# Substitutions in a minibinder against a PadR family regulator

The target was a PadR family transcriptional regulator from Alphaproteobacteria: MKLVEYGRGLMSLKYAILVCLSDGPKSGYDIAKQFDEKTGFFWRARHSQIYRELGKMKDNDLARAEEVEQTGKPNRIVFTITEAGRTALLQWSREPSEPQVLKDDFLVQLYGIEAIDLDALRRNLLLRLERHQDRHAEYLVKQKLLENGNSLGDLGRQLALDVGIRWEHEWMDWCTKALEKLHPDALADARATTTNIIPMDMGETRNAER

The starting design was a 64-residue minibinder: ELTEEEKDRKFDKFAKRREENIAIIIAVYIDDVNNGEDEEESKKKMLKLVNMQLKEIKLYKELF

Co-folded model of the target and the binder:
């Protein structure tokens, strides 16, 4: 029953924050900045969600808050991971996890393509390609910033970013091919040649016998 | 429903973003070669990515 509320987003945010705190104390601002700059390509959260989660973590003794005086400035709140927080992070890392299932409203439209507005689908497909290309370019810059790191932590960050780069590149490639296949000229040619090119290939089918 | 001015403004923003991405792709290529990556493989990857950006401009005009 607990899985309904703690699906992909809420449960992982706690642990993403614990990871941020695992190498030293940080203010809520520093944590939010790290999400924007370093982890945002695989884990995004609004700043209000981060501060709300930090409050819960303090109440549950996973992080400790300390007010730190600053010369000429309002005090800032610094969070430190507790031993309970470190234990929770380790225990979470030991839990088996399933790979994420791709859930995308656009794929639903493809399955129902005869019932939808095809011109709108093509336009939306181009906009999706644009998003993937923009993210891919952003990730290439981040890769350059990370490429010289040699620690185990650097390796972890490099591997995570590489998944993002590969993900965006494959979507870019797929969107480009889909736009080519759905272009009016290509559809007219396919009907003229009378081949049964559709239904869409479901991807990971390894046996050509089917 | 968009006016012609609104359509032109959206296209200009779209095209400018393509230009920015191309600059990034080329800069990454140059840095890769300077750091000892295989020049021919890096160039091939760069050209593919640039060509995808340029093809989008044509498609945008067809679709919007």
């Amino acid at each position: 029953m607990k899985l309904v509320e703690y699906g992909r987003g809420l449960m992982s945010l706690k642990y993403a924050i614990l990871v941020c705190l695992s190498d030293g104390p940080k203010s809520g601002y520093d944590i939010a900045k790290q999400f924007d700059e370093k982890t945002g390509f695989f884990w995004r959260a609004r700043h209000s969600q981060i501060y709300r989660e930090l409050g819960k973590m303090k109440d549950n003794d996973l992080a400790r808050a300390e007010e730190v005086e600053q010369t000429g400035k309002p005090n800032r709140i610094v969070f430190t991971i507790t031993e309970a927080g470190r234990t929770a992070l380790l225990q979470w890392s030991r839990e088996p996890s399933e790979p994420q299932v791709l859930k995308d409203d656009f794929l639903v439209q493809l399955y129902g393509i005869e019932a939808i507005d095809l011109d709108a689908l093509r336009r939306n497909l181009l906009l999706r390609l644009e998003r993937h290309q923009d993210r891919h370019a952003e990730y290439l810059v981040k890769q350059k910033l990370l490429e010289n790191g040699n620690s185990l932590g650097d390796l972890g960050r490099q591997l995570a970013l590489d998944v993002g780069i590969r993900w965006e590149h494959e979507w870019m490639d797929w969107c480009t091919k889909a736009l080519e296949k759905l272009h009016p000229d290509a559809l007219a040619d396919a009907r003229a040649t009378t081949t049964n090119i559709i239904p869409m290939d479901m991807g990971e089918t390894r046996n050509a016998e089917r | 429903e968009l006016t012609e001015e609104e359509k032109d403004r959206k296209f200009d923003k779209f095209a400018k973003r393509r230009e920015e991405n191309i600059a990034i792709i080329i800069a990454v290529y140059i840095d890769d070669v300077n750091n000892g990556e295989d020049e021919e493989e890096s160039k091939k990857k760069m050209l593919k990515l640039v060509n995808m950006q340029l093809k989008e401009i044509k498609l945008y005009k067809e679709l919007f």

The site was largely helical. Target L126, L127 and L129 formed a hydrophobic patch beside R122 and R123, followed by a polar stretch of E130, Q133 and D134 and, farther along, V141 and K144. Target residues between H169 and H183 completed the surface. The binder's first helix ran from target E130 to E147, while its second helix and tail covered the leucines.

Every complex described here was modelled, and every outcome was a prediction rather than a measurement. Each trial was compared with the template, meaning the best design up to that point.

## Trial 1: D12R

D12R was predicted to be tolerated, and the starting design remained the template. Neither aspartate nor arginine at this first-helix position made a lasting contact with the target, which probably explains why reversing the charge mattered so little.

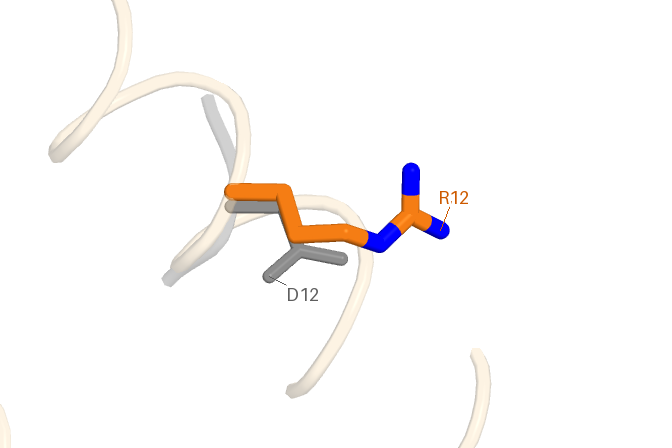
Binder D12R, with the old side chain gray and the new one orange; target residues, blue in the close-ups, were too distant to draw here. Here and below, any dashes link polar atoms that lie close in one sampled model; the text goes by what most predictions agree on, which may be fewer bonds.

## Trial 2: K48H+Q53H

K48H+Q53H gave a better predicted binder and became the template. On the second helix, binder K48 had only grazed target H169 and D173, whereas H48 formed a hydrogen bond to D173. Binder H53 rested against target Q133 as the glutamine had, although binder R18 lost its hydrogen bond to that residue. The new histidine-carboxylate bond may have supplied the gain, but neither substitution was tested alone.

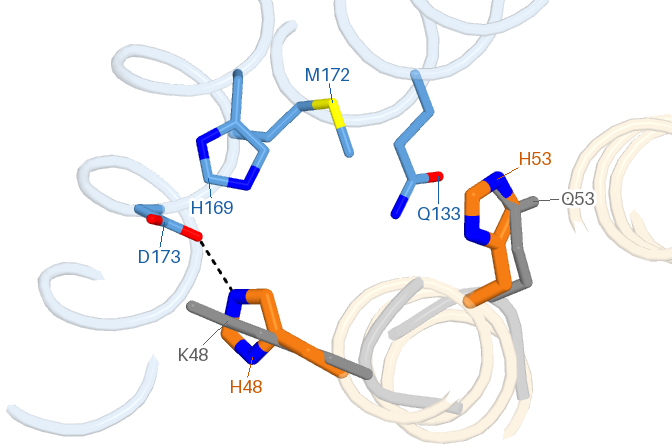
Binder K48H+Q53H with target Q133, H169, M172 and D173.

## Trial 3: R18H+D31Y

R18H+D31Y was predicted to bind far worse and was discarded. In the template's first helix, R18 formed salt bridges with target E130 and D134, and binder D31 formed one with target K144. The variant could not be placed reliably, so its contacts were unknown. A short, mostly neutral histidine and an uncharged tyrosine would be unlikely to preserve those charge pairs.

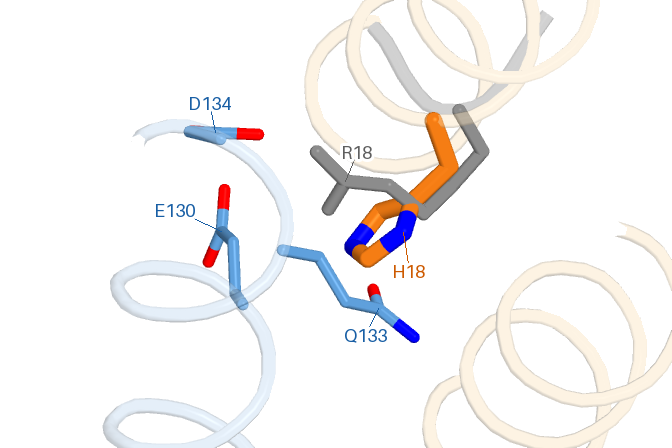
Binder R18H, laid onto the earlier design's pose, with target E130, Q133 and D134.

## Trial 4: M52S

M52S left predicted binding about the same and was not adopted. Binder M52, on the second helix, had leaned on target M172; the serine instead hydrogen-bonded to target Q133. A polar contact apparently made up for the lost hydrophobic one.

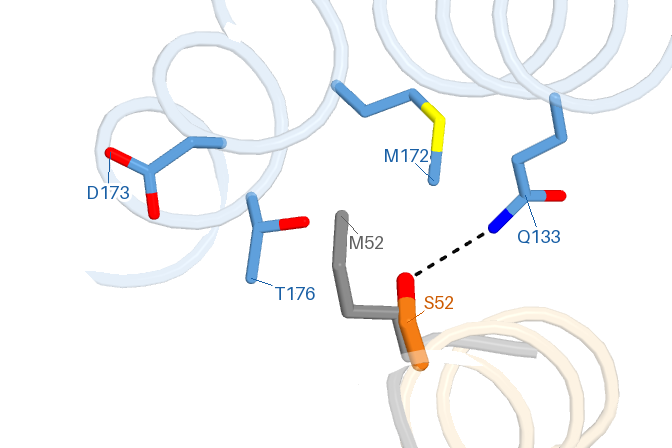
Binder M52S with target Q133, M172, D173 and T176.

## Trial 5: R17N+D32E

R17N+D32E was predicted to be severely damaging, so the template stood. On the first helix, binder R17 had formed a salt bridge with target D134, and binder D32 another with target K144. No dependable pose emerged for the variant. Asparagine removed a charge and glutamate moved one farther from the backbone, so either could have upset the pairing.

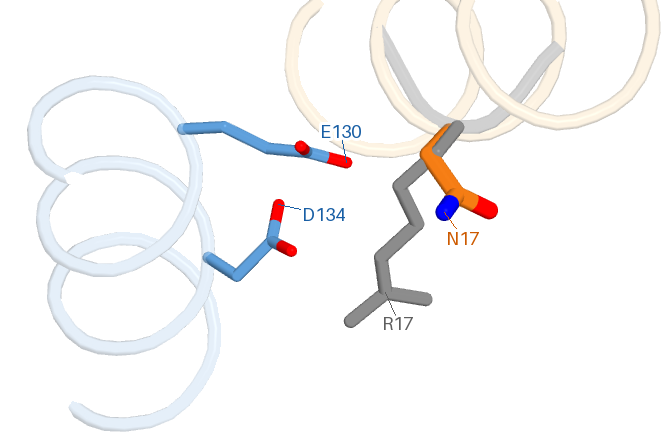
Binder R17N with target E130 and D134.

## Trial 6: L49H+L63D

L49H+L63D made a much poorer predicted binder and was dropped. On the second helix, binder L49 had lain against target H136, and binder L63 against target R122, R123 and L126. The variant's placement was uncertain. Aspartate might look suited to two arginines, but it could not supply leucine's nonpolar surface, a plausible cost alongside any from the histidine.

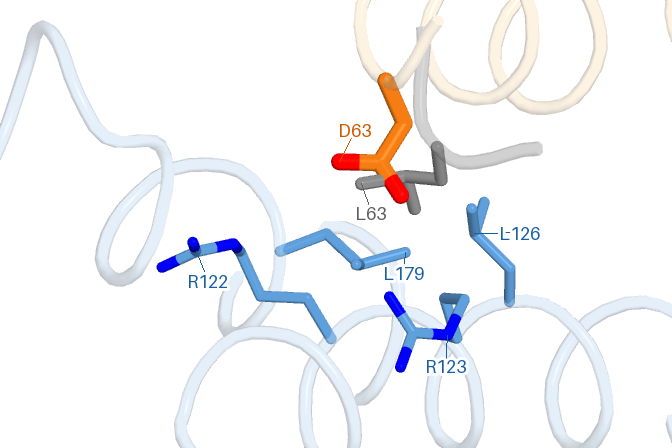
Binder L63D with target R122, R123, L126 and L179.

## Trial 7: H48K+M52Y

H48K+M52Y was predicted to bind worse and was not kept. It replaced the binder histidine bonded to target D173 and the binder methionine touching target M172. Without a trustworthy pose, the cause stayed open: it could have been the partial reversal of trial 2, the bulk of tyrosine, or both.

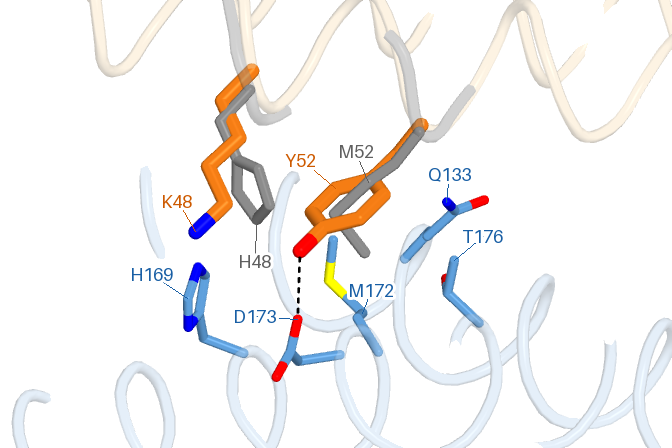
Binder H48K+M52Y with target Q133, H169, M172, D173 and T176.

## Trial 8: D31S+E56V

D31S+E56V was predicted to bind far better and became the template. Binder D31 had paired with target K144 but also sat near the negative charge of target E147. Serine kept a hydrogen bond to the lysine, presumably without that repulsion.

On the second helix, binder E56 had lain across target L126, L129 and E130, hydrogen-bonding to Q133 and the E130 backbone. Valine instead nestled against target L129 and Q133. Binder F14 gained contact with target L126 and the binder M52 backbone bonded to target Q133, while binder I24 left target A137. Both substitutions may have removed a badly placed carboxylate, though their shares could not be separated.

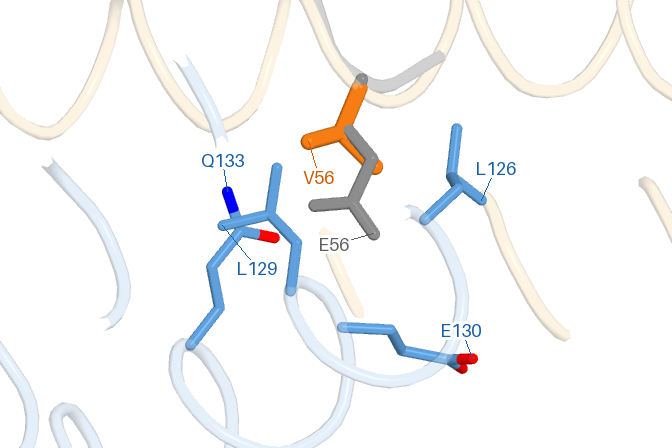
Binder E56V with target L126, L129, E130 and Q133.

## Trial 9: R18N+E62N

R18N+E62N was predicted to be strongly damaging and was rejected. Binder R18 had held salt bridges to target E130 and D134 and, in this template, a hydrogen bond to Q133; asparagine scarcely reached Q133. Near the end of the second helix, binder N62 exchanged glutamate's hydrogen bond to target H183 for simple contact, and bonded to target D185. Several other contacts shifted, but the lost salt bridges were the likeliest cause, consistent with trial 3.

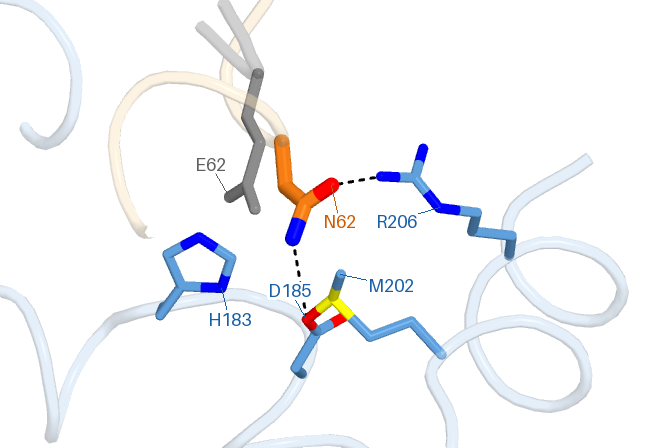
Binder E62N with target H183, D185, M202 and R206.

## Trial 10: D32Q+M52H

D32Q+M52H was a poorer predicted binder, leaving the template in place. Binder Q32 lost the salt bridge to target K144, and binder V28 also parted from that lysine. Binder H52 engaged more of the target than methionine had, touching L129, Q133, M172 and T176 and adding hydrogen bonds. These gains seemingly failed to offset the loss at target K144, or the ring carried a cost of its own.

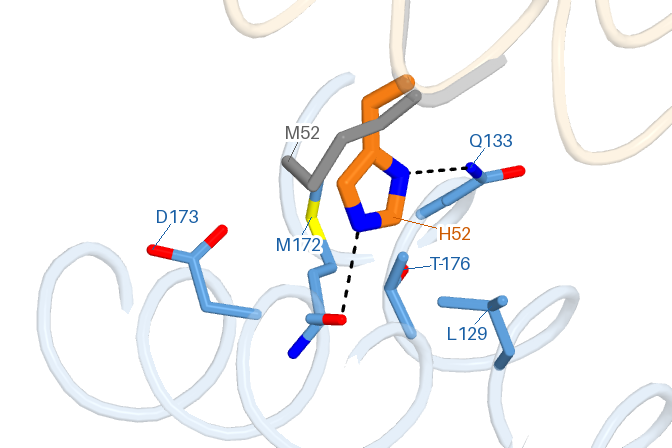
Binder M52H with target L129, Q133, M172, D173 and T176.

## Trial 11: H48T+V56E

H48T+V56E was predicted to bind much worse and was set aside. Binder H48 only brushed target H169 and D173 in this template, and threonine found no stable partner. Glutamate at binder position 56 returned to target L126 and L129 and bonded to Q133, while the binder F14 and M52 contacts gained in trial 8 disappeared. With binder S31 still present, this suggested a penalty for charge beside the leucines, although H48T may have contributed.

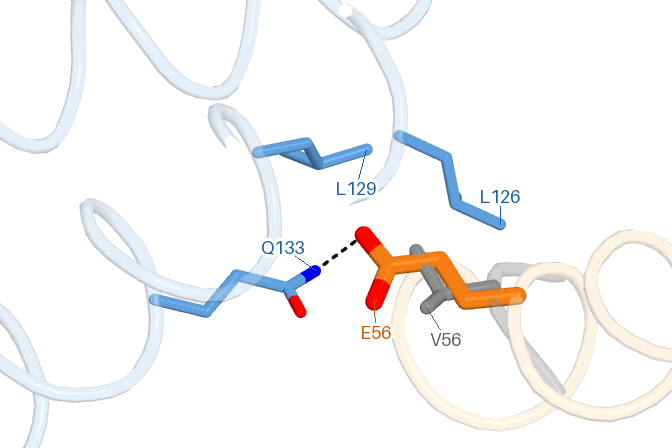
Binder V56E with target L126, L129 and Q133.

## Trial 12: V56A

V56A was predicted to be advantageous and was carried forward. Where valine had pressed against target L129 and Q133, alanine only skimmed those residues and L126, and binder M52 gained contact with target T176. Made alone, this substitution showed that the smaller side chain was preferred, perhaps because it let the second helix settle more comfortably.

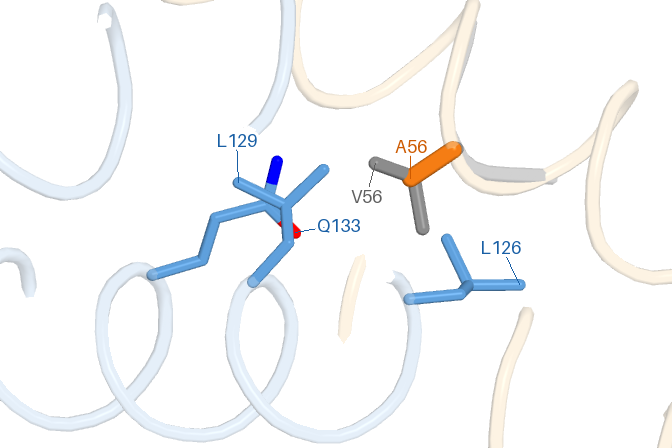
Binder V56A with target L126, L129 and Q133.

## Trial 13: K55M+F64Y

K55M+F64Y was predicted to be tolerated but did not replace the template. On the second helix, binder M55 touched target E180 without lysine's salt bridge. At the binder's tail, F64 had covered target R123, L126 and L127, whereas tyrosine kept only R123. Binder L59 also lost target L126. The contacts did not explain why these losses cost so little.

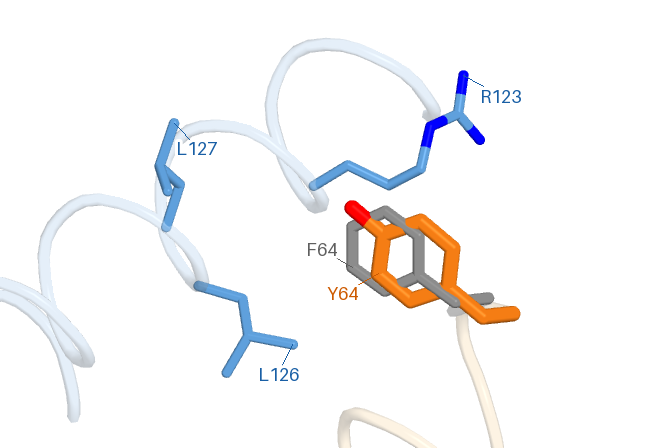
Binder F64Y with target R123, L126 and L127.

## Trial 14: N35M+K55Y

N35M+K55Y was predicted to bind about as well as the template, which was retained. Binder position 35, at the end of the first helix, stayed at the fringe near target E147. Binder Y55 lay against target T176 and E180, possibly compensating for the lost salt bridge to E180.

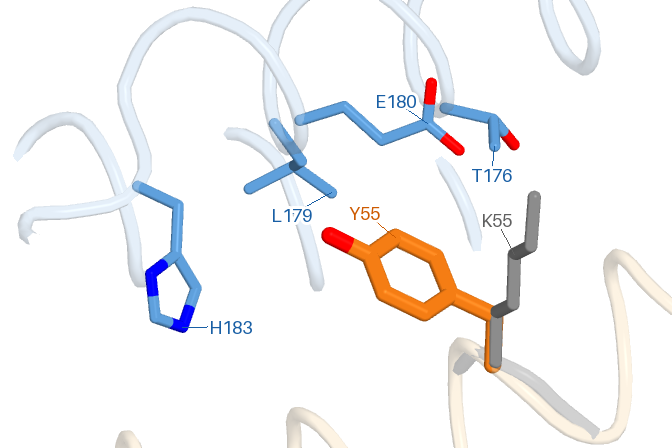
Binder K55Y with target T176, L179, E180 and H183.

## Trial 15: E37K+N51S

E37K+N51S was neutral for predicted binding and was not taken up. Binder position 37 lay in a loop and position 51 on the second helix. Neither engaged the target consistently before or after, so there was probably little to gain or lose.

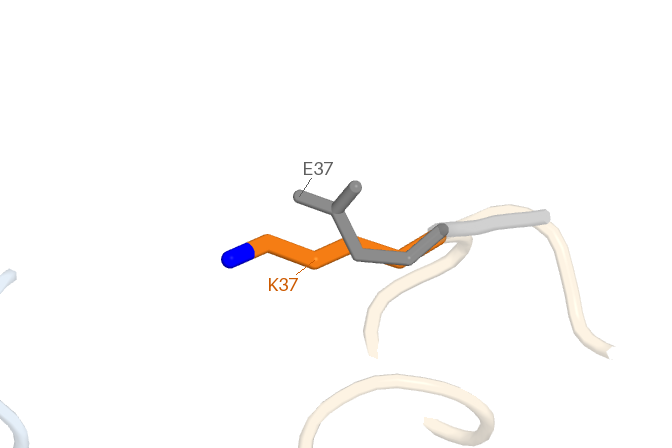
Binder E37K, with no target residue near enough to draw.

## The resulting design

The best design came from trial 12 and carried D31S+K48H+Q53H+E56A: ELTEEEKDRKFDKFAKRREENIAIIIAVYISDVNNGEDEEESKKKMLHLVNMHLKAIKLYKELF

It was predicted to bind far better than the starting design, and its interface was modelled with confidence.

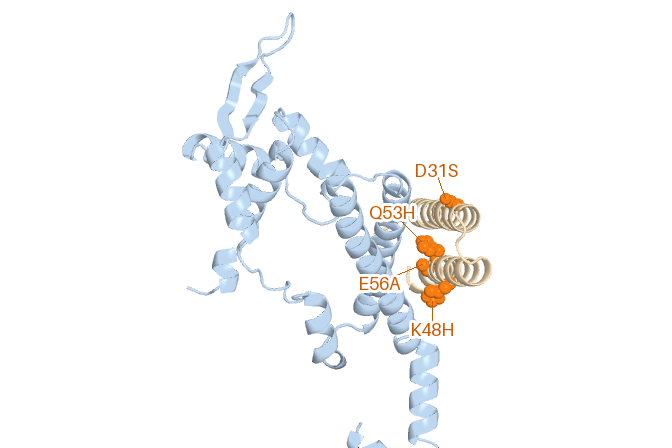
The whole final complex, with the target pale blue, the binder pale orange and side chains that differ from the start as orange spheres.

## What this target wants from a binder

The predictions favored a small, nonpolar residue at binder position 56, facing target L126, L129 and Q133. Alanine outperformed valine, and glutamate belonged to the poorer design in both paired comparisons. Around it, binder L59, Y60, L63 and F64 covered the target's leucine patch, while binder L49 lay on target H136.

Along the first helix, the favored designs matched charges: binder R17 and R18 by the target's acidic E130 and D134, and binder D32 at target K144, with a neutral S31 beside it. On the second helix, histidines at binder positions 48 and 53 were favored as a pair. Binder position 52 accepted methionine or serine, and positions 12, 35, 37, 51, 55 and 64 tolerated the substitutions tried.

The predictions argued against shortening the binder's interface arginines, altering D32, making L49 and L63 polar, or placing a ring at position 52. Each of these cautions came from paired substitutions, so none was established for a single residue.